Student: The target is a bacterial VRR-NUC domain-containing protein: MAAEKQFENKVKGWLNQLKQDGQPIKFIKIWGGGFQKAGIPDLICCINGIYFEVELKASNGKPSELQEYNIRVTNEANGIGMILYPEGFDQFKNIVKGVIQCNIHIQGLTALKAANSNTKCAILTESKP

The starting nanobody, numbered sequentially, is: EVQLVESGGGVVQPGRSLRLSCAASGFTVGDYRMHWVRQAPGKGLEWIGNIDLVDTTDYNPSLKSLVTISRDDSTNTLYLQMNSLRAEDTAIYYCARSDGKTYDVGAFSYWGKGTLVTVSS

Predicted starting complex, target first:
Amino acid sequence: MAAEKQFENKVKGWLNQLKQDGQPIKFIKIWGGGFQKAGIPDLICCINGIYFEVELKASNGKPSELQEYNIRVTNEANGIGMILYPEGFDQFKNIVKGVIQCNIHIQGLTALKAANSNTKCAILTESKP
Amino acid sequence: EVQLVESGGGVVQPGRSLRLSCAASGFTVGDYRMHWVRQAPGKGLEWIGNIDLVDTTDYNPSLKSLVTISRDDSTNTLYLQMNSLRAEDTAIYYCARSDGKTYDVGAFSYWGKGTLVTVSS
Repeated sequence: MAAEKQFENKVKGWLNQLKQDGQPIKFIKIWGGGFQKAGIPDLICCINGIYFEVELKASNGKPSELQEYNIRVTNEANGIGMILYPEGFDQFKNIVKGVIQCNIHIQGLTALKAANSNTKCAILTESKP
Repeated sequence: EVQLVESGGGVVQPGRSLRLSCAASGFTVGDYRMHWVRQAPGKGLEWIGNIDLVDTTDYNPSLKSLVTISRDDSTNTLYLQMNSLRAEDTAIYYCARSDGKTYDVGAFSYWGKGTLVTVSS
């Protein structure tokens, strides 16, 4: 528990450094007492338009079956789901940097106002390097 | 403890190239925006350029064609490659770390001691 919280703070600290540097990242820590389904990961990120679900574990921690299921579904949906241990943090950094370095442009709507029959869903586009 | 140590300075002939190194300790060089700055004799600080956390570089427009910034995370070292050196490039060269995206040299958090480059015949 204490080791997992220390690792969580380290991961969030690094993600905040990317945000402060103006990199294309947003992340949210998920609290267990909210409106979330069971097995929802500790962190949800949007990194250069790519969805991340990250479950943080101390080195000896084990994910629940629900956590593993949610991670698998995220990956099947072409997001990036993972169980992240402290030993994998450098690899996580490389994945995030690689996603940011990809020349991907994804546009979404900032807000939709009341029903407007002329409003359409955002069309996502992806550029390759 | 955060430390930055520049090396590779010295006397070099005009028209030659030179690569400066900045060895970082106490932090991972790839996790921060890193800058090169120089100060010619009797002059103020001149920002040369930086490299961000995802290896995107940005340069002082007056120096852009003459310099290249890179880093090697495996050796935790920042580099400045300078080409076609001129006498006016004589300066003390510093590496520096900023916290966040800033180009204001007064806001950089940590500085090296500097390395002297003298461009002379």

Tutor: All structures and outcomes here are computed predictions, not experimental measurements.

Student: Would Val54His + Asp55Gln hurt the binder's grip on the target?

Tutor: Yes, predicted binding weakens greatly. In the binder's CDR2, Val54 rests against target Gln23, Lys97 and Ile100, with a backbone hydrogen bond to Gln101, which binder Asp55 only grazes. The variant has no reliable placement, perhaps because histidine is too bulky and polar. The starting design remains our template.

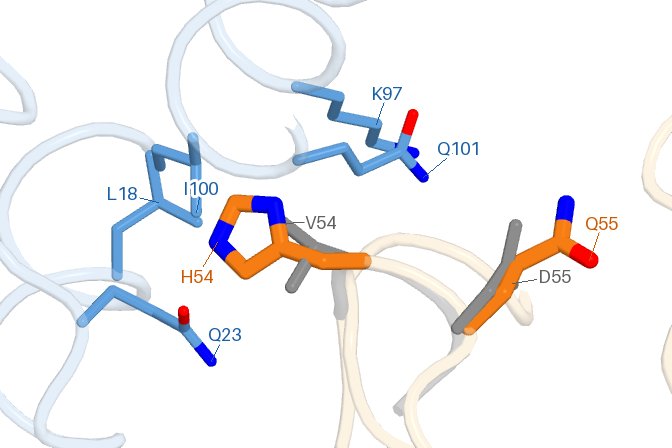
Val54His + Asp55Gln overlaid on the template's pose, with old side chains gray, new ones orange, and target residues, including Gln23, Ile100 and Gln101, blue. In every panel, a dashed line is a polar contact in that particular model; the text follows the consensus of the predictions, so the two can differ.

Student: Is Gly30Gln + Asp52Lys favourable or unfavourable?

Tutor: Unfavourable, as modelled. CDR1's Gly30 brushes target Lys97, while CDR2's Asp52 hydrogen-bonds to target Gln23 but lies near the similarly charged Asp21. Lysine might seem a natural partner for that acid, yet the variant's pose is uncertain, and either substitution could be responsible.

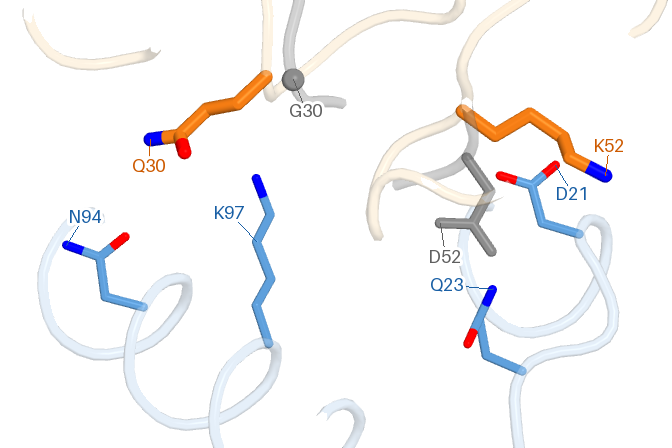
Gly30Gln + Asp52Lys beside target Asp21, Gln23 and Lys97.

Student: Relative to the template, is Asp31Thr + Leu53Lys + Val54Thr tighter or looser?

Tutor: Far looser, by prediction. Binder Asp31 contacts and hydrogen-bonds to target Trp14 and forms a salt bridge with Lys93. Binder Leu53 nestles against target Gln17, Leu18 and Asp21. Removing the acid while making two hydrophobic positions polar may explain why no convincing complex emerges.

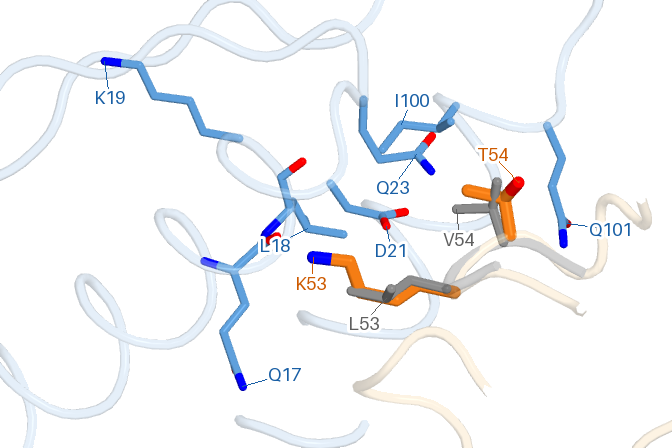
Leu53Lys + Val54Thr overlaid on the template's pose near target Leu18, Asp21 and Ile100.

Student: Does Asp52Ser + Gly100Lys improve complementarity?

Tutor: Yes, predicted binding improves. Binder Ser52 only skims target Asp21 and Gln23, giving up a hydrogen bond but probably relieving repulsion. CDR3's Lys100 lies against target Gln20, which glycine hardly reached. Elsewhere, binder Arg33 adds packing to its salt bridge with target Asp21, and binder Asp99 gains a backbone hydrogen bond to target Gln17, although framework Arg71 nears the target's likewise positive Lys97. This becomes the template.

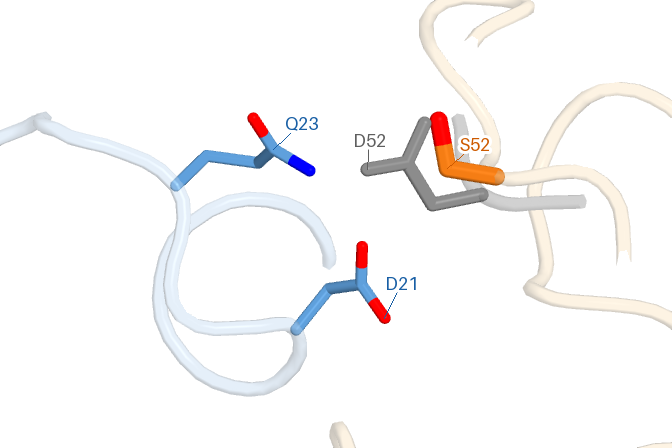
Asp52Ser beside target Asp21 and Gln23.

Student: Is Asp55Gly + Ala107Glu better, worse or a tie?

Tutor: Roughly a predicted tie, so the template stays. Binder position 55 loses faint contacts with target Lys97 and Gln101, while binder Gly30 gains a backbone hydrogen bond to that lysine. CDR3 position 107 makes no lasting contact either way.

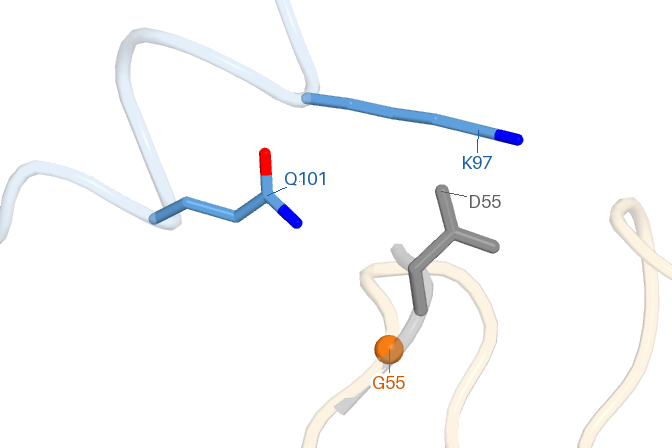
Asp55Gly beside target Lys97 and Gln101.

Student: Would Leu53Gln + Lys101His hurt the grip?

Tutor: Yes, it is expected to weaken. Binder Gln53 hydrogen-bonds to target Gln23 but loses leucine's contact with Gln17, and binder Val54 shifts its packing from target Gln23 to Gln101. CDR3's His101 keeps lysine's contacts with target Gln20 and Asp21, adding a hydrogen bond to the latter's backbone. Hydrophobic fit may matter more here than extra hydrogen bonds.

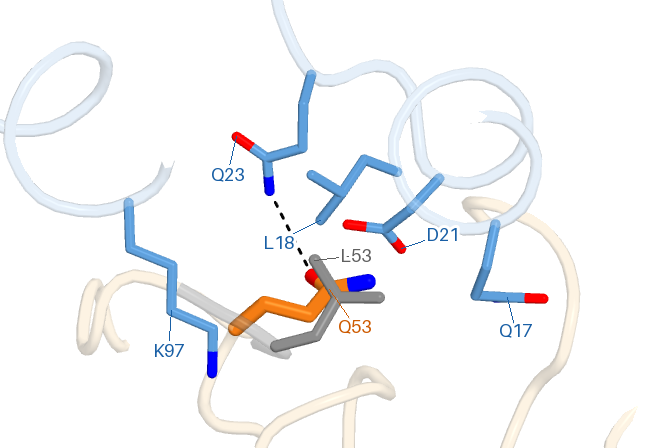
Leu53Gln among target Gln17, Leu18, Asp21 and Gln23.

Student: Is Tyr32Arg + Leu53Trp favourable or unfavourable?

Tutor: Strongly unfavourable in the prediction, with no dependable pose. The template's Tyr32, in CDR1, and Leu53 both lean on target Gln17. Arginine replaces an aromatic face with a charge, and tryptophan may overfill leucine's space.

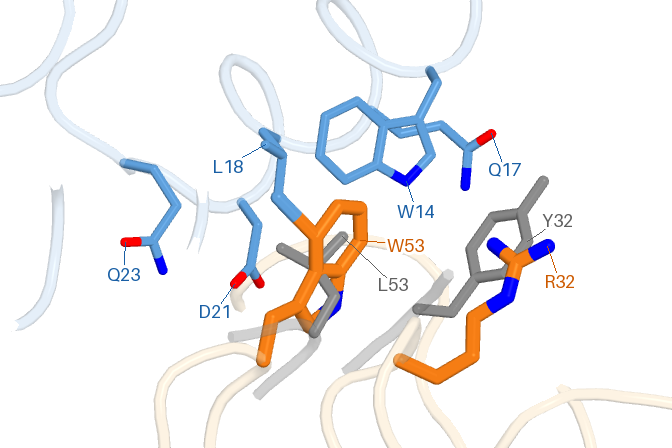
Tyr32Arg + Leu53Trp near target Trp14, Gln17 and Leu18.

Student: Is Asp31Thr + Asp99Ser tighter or looser than the template?

Tutor: Much looser, as computed, and its placement is unresolved. Threonine cannot reproduce binder Asp31's salt bridge to target Lys93. Binder Asp99 bonds to target Gln17 through backbone, which serine retains, so position 31 is the likelier cause.

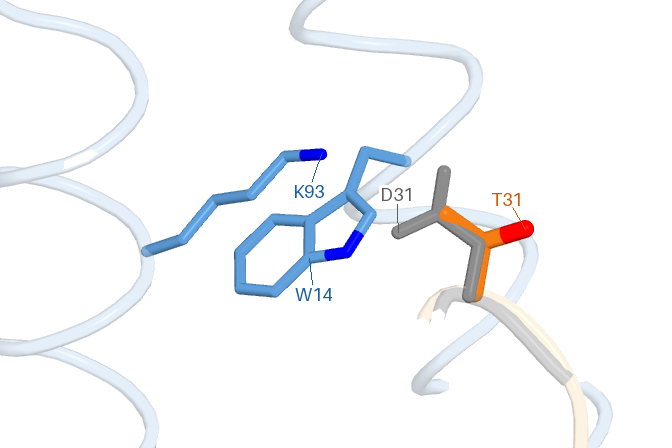
Asp31Thr overlaid on the template's pose beside target Trp14 and Lys93.

Student: Does Val54Gln + Lys101Arg improve the fit?

Tutor: No, predicted binding worsens sharply, leaving no trustworthy pose. Arginine preserves binder Lys101's charge beside target Asp21, whereas glutamine puts a longer, polar group where valine meets target Ile100. That looks more disruptive, though neither substitution is isolated.

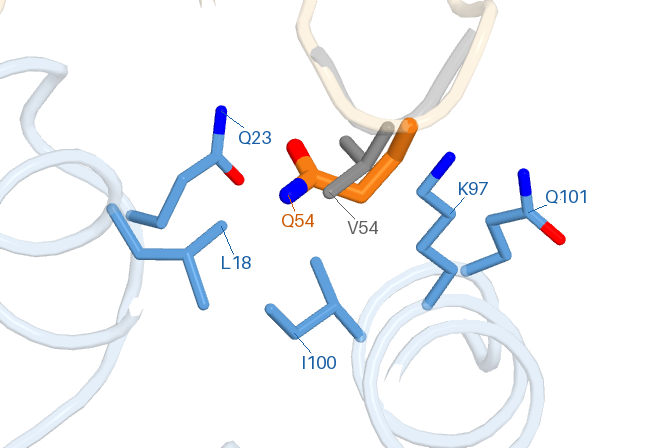
Val54Gln overlaid on the template's pose near target Gln23, Lys97 and Ile100.

Student: Better, worse or a tie for Asp31Gly + Ser52Met?

Tutor: Far worse, by prediction. Glycine removes the side chain that engages target Trp14 and Lys93, and methionine may crowd target Asp21 and Gln23, which serine lightly touches. The new contacts cannot be established.

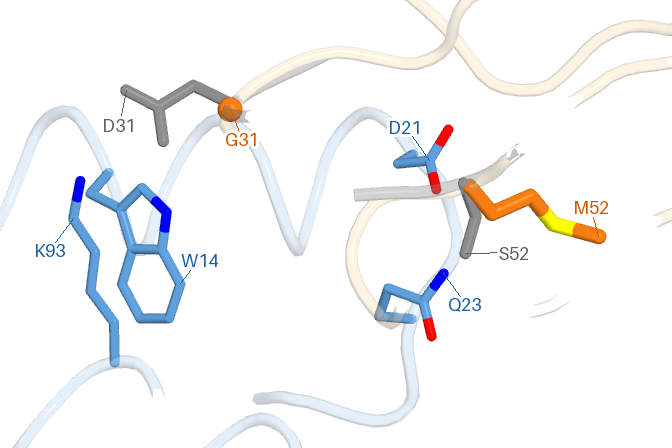
Asp31Gly + Ser52Met overlaid on the template's pose near target Trp14, Asp21, Gln23 and Lys93.

Student: Would Asp31Val + Val54Gln weaken the binder's hold?

Tutor: Yes, severely in the model, which finds no settled arrangement. The chemistry appears mismatched twice: a hydrophobic residue replaces the acid facing target Lys93, and a polar one replaces the valine facing target Ile100.

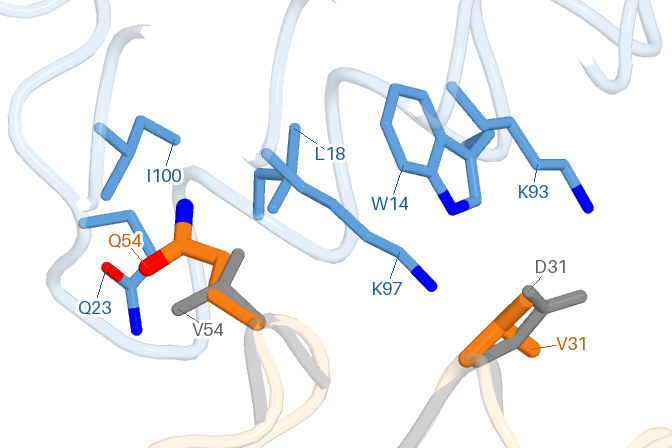
Asp31Val + Val54Gln overlaid on the template's pose near target Trp14, Lys93 and Ile100.

Student: Is Arg33Tyr + Leu53Trp favourable or unfavourable?

Tutor: Very unfavourable, as modelled, with no clear pose. CDR1's Arg33 and CDR2's Leu53 converge on target Asp21. Tyrosine cannot supply the salt bridge, and tryptophan again may be too large.

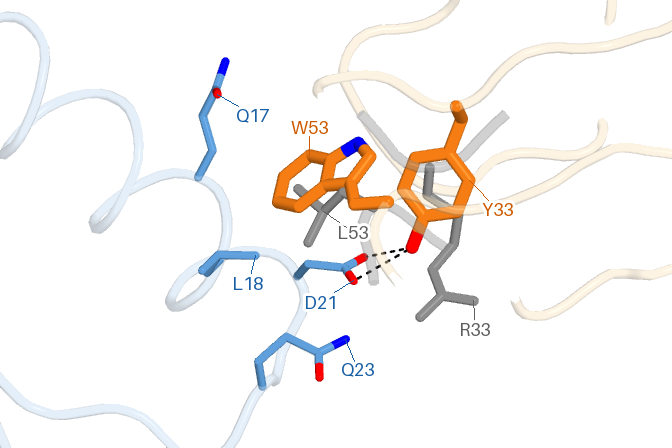
Arg33Tyr + Leu53Trp beside target Gln17, Leu18 and Asp21.

Student: Against the template, is Leu53Ile + Ser109Thr tighter or looser?

Tutor: Predicted tighter, and it becomes the template. Binder Ile53 keeps leucine's packing against target Gln17, Leu18 and Asp21 and adds a backbone hydrogen bond to Asp21. Binder Arg33 now also bonds to that aspartate's backbone. CDR3 position 109 has no stable contact before or after, so isoleucine, equally sized but differently branched, plausibly explains the gain.

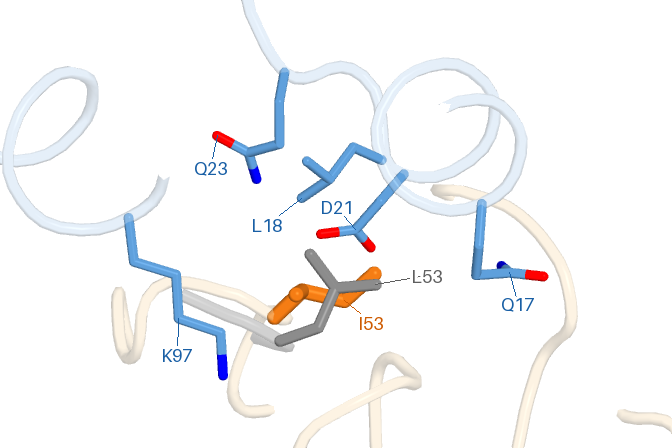
Leu53Ile among target Gln17, Leu18 and Asp21.

Student: Does Thr28Asp + Asp104Asn improve complementarity?

Tutor: No, predicted binding is essentially unchanged, and neither is kept. CDR1's Asp28 just reaches target Lys93, unlike threonine, but apparently too marginally for the opposite charges to help. CDR3 position 104 stays unengaged.

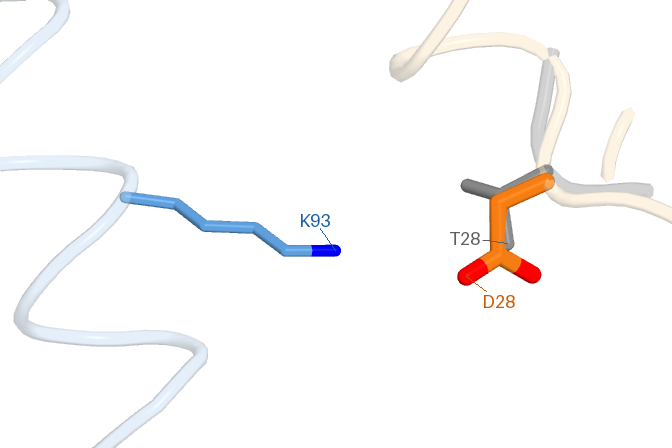
Thr28Asp near target Lys93.

Student: How would you tag Tyr32Leu + Arg33Leu: better, worse or tie?

Tutor: Much worse in the prediction, without a credible pose. The binder gives up its aromatic ring against target Gln17 and its charged partner for target Asp21. Leucine side chains offer neither salt bridges nor hydrogen bonds, probably a poor match for this polar patch.

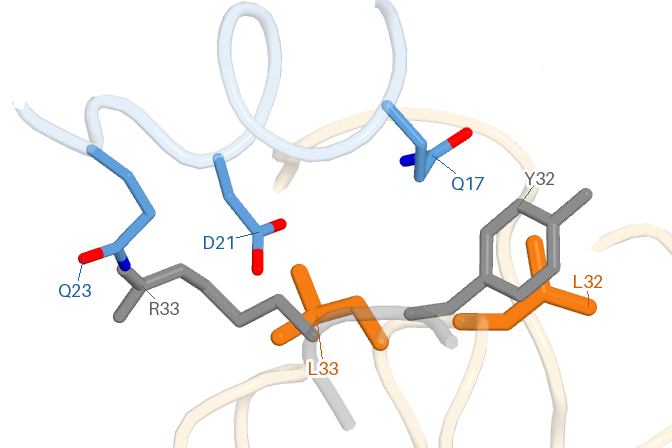
Tyr32Leu + Arg33Leu beside target Gln17, Asp21 and Gln23.

Student: Would Thr28Asp + Asp55Gly + Tyr103Thr hurt the grip?

Tutor: No, it is predicted to improve, and all three enter the template. Binder position 55 loses a glancing contact with target Gln101, while positions 28 and 103, the latter in CDR3, have no persistent contact either way. The contacts do not explain this gain.

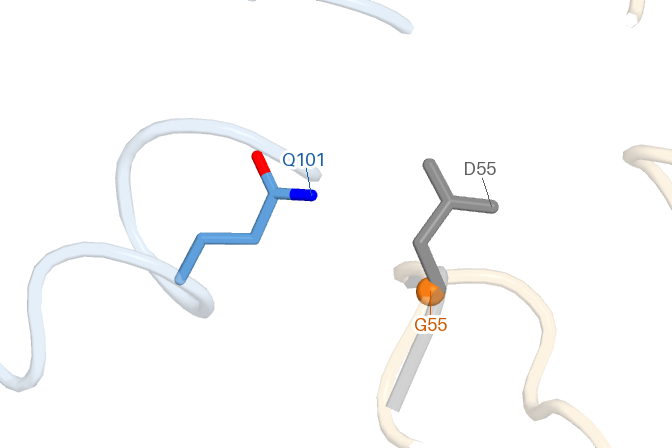
Asp55Gly near target Gln101.

Student: Is Asp31Tyr + Tyr32Phe + Ile53Arg favourable or unfavourable?

Tutor: Highly unfavourable, as computed, with the binder's placement uncertain. Phenylalanine keeps a ring for target Gln17, but tyrosine forfeits the salt bridge to target Lys93, and arginine brings length and charge beside target Leu18. Those two seem the likelier culprits.

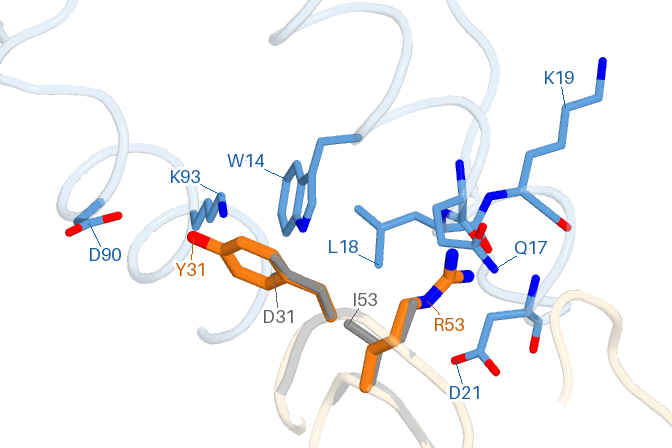
Asp31Tyr + Ile53Arg overlaid on the template's pose near target Trp14, Leu18, Asp21 and Lys93.

Student: Which design is best overall?

Tutor: The one carrying Thr28Asp + Asp52Ser + Leu53Ile + Asp55Gly + Gly100Lys + Tyr103Thr + Ser109Thr. It is predicted to be far better than the start, with moderate confidence in its interface.

Its sequence is: EVQLVESGGGVVQPGRSLRLSCAASGFDVGDYRMHWVRQAPGKGLEWIGNISIVGTTDYNPSLKSLVTISRDDSTNTLYLQMNSLRAEDTAIYYCARSDKKTTDVGAFTYWGKGTLVTVSS

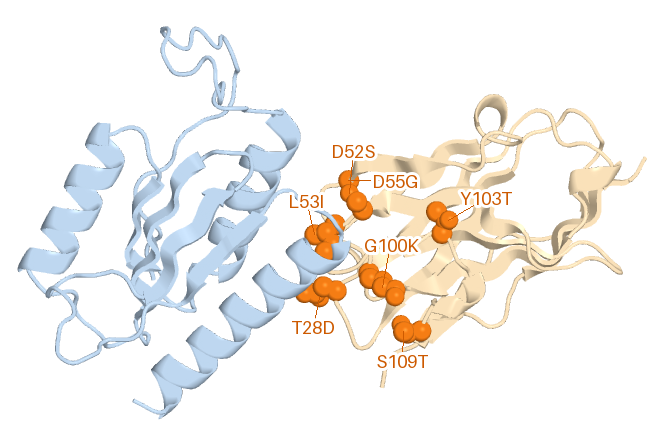
The final complex, with the target pale blue, the binder pale orange and substituted side chains as orange spheres.

Student: What does this target want from a binder?

Tutor: In CDR1, the predictions favour an acid at 31 for target Trp14 and Lys93, an aromatic ring at 32 for target Gln17, and arginine at 33 for target Asp21. In CDR2, they favour compact hydrophobic residues: isoleucine at 53 against target Leu18 and valine at 54 against target Ile100. Near target Gln20 and Asp21, they favour a small neutral residue at binder position 52 and lysines at 100 and 101.

Because substitutions always come in groups here, these individual preferences are inferences. The predictions argue against replacing binder Asp31 or Arg33, placing long side chains at 52, or putting bulky, polar or charged ones at 53 and 54.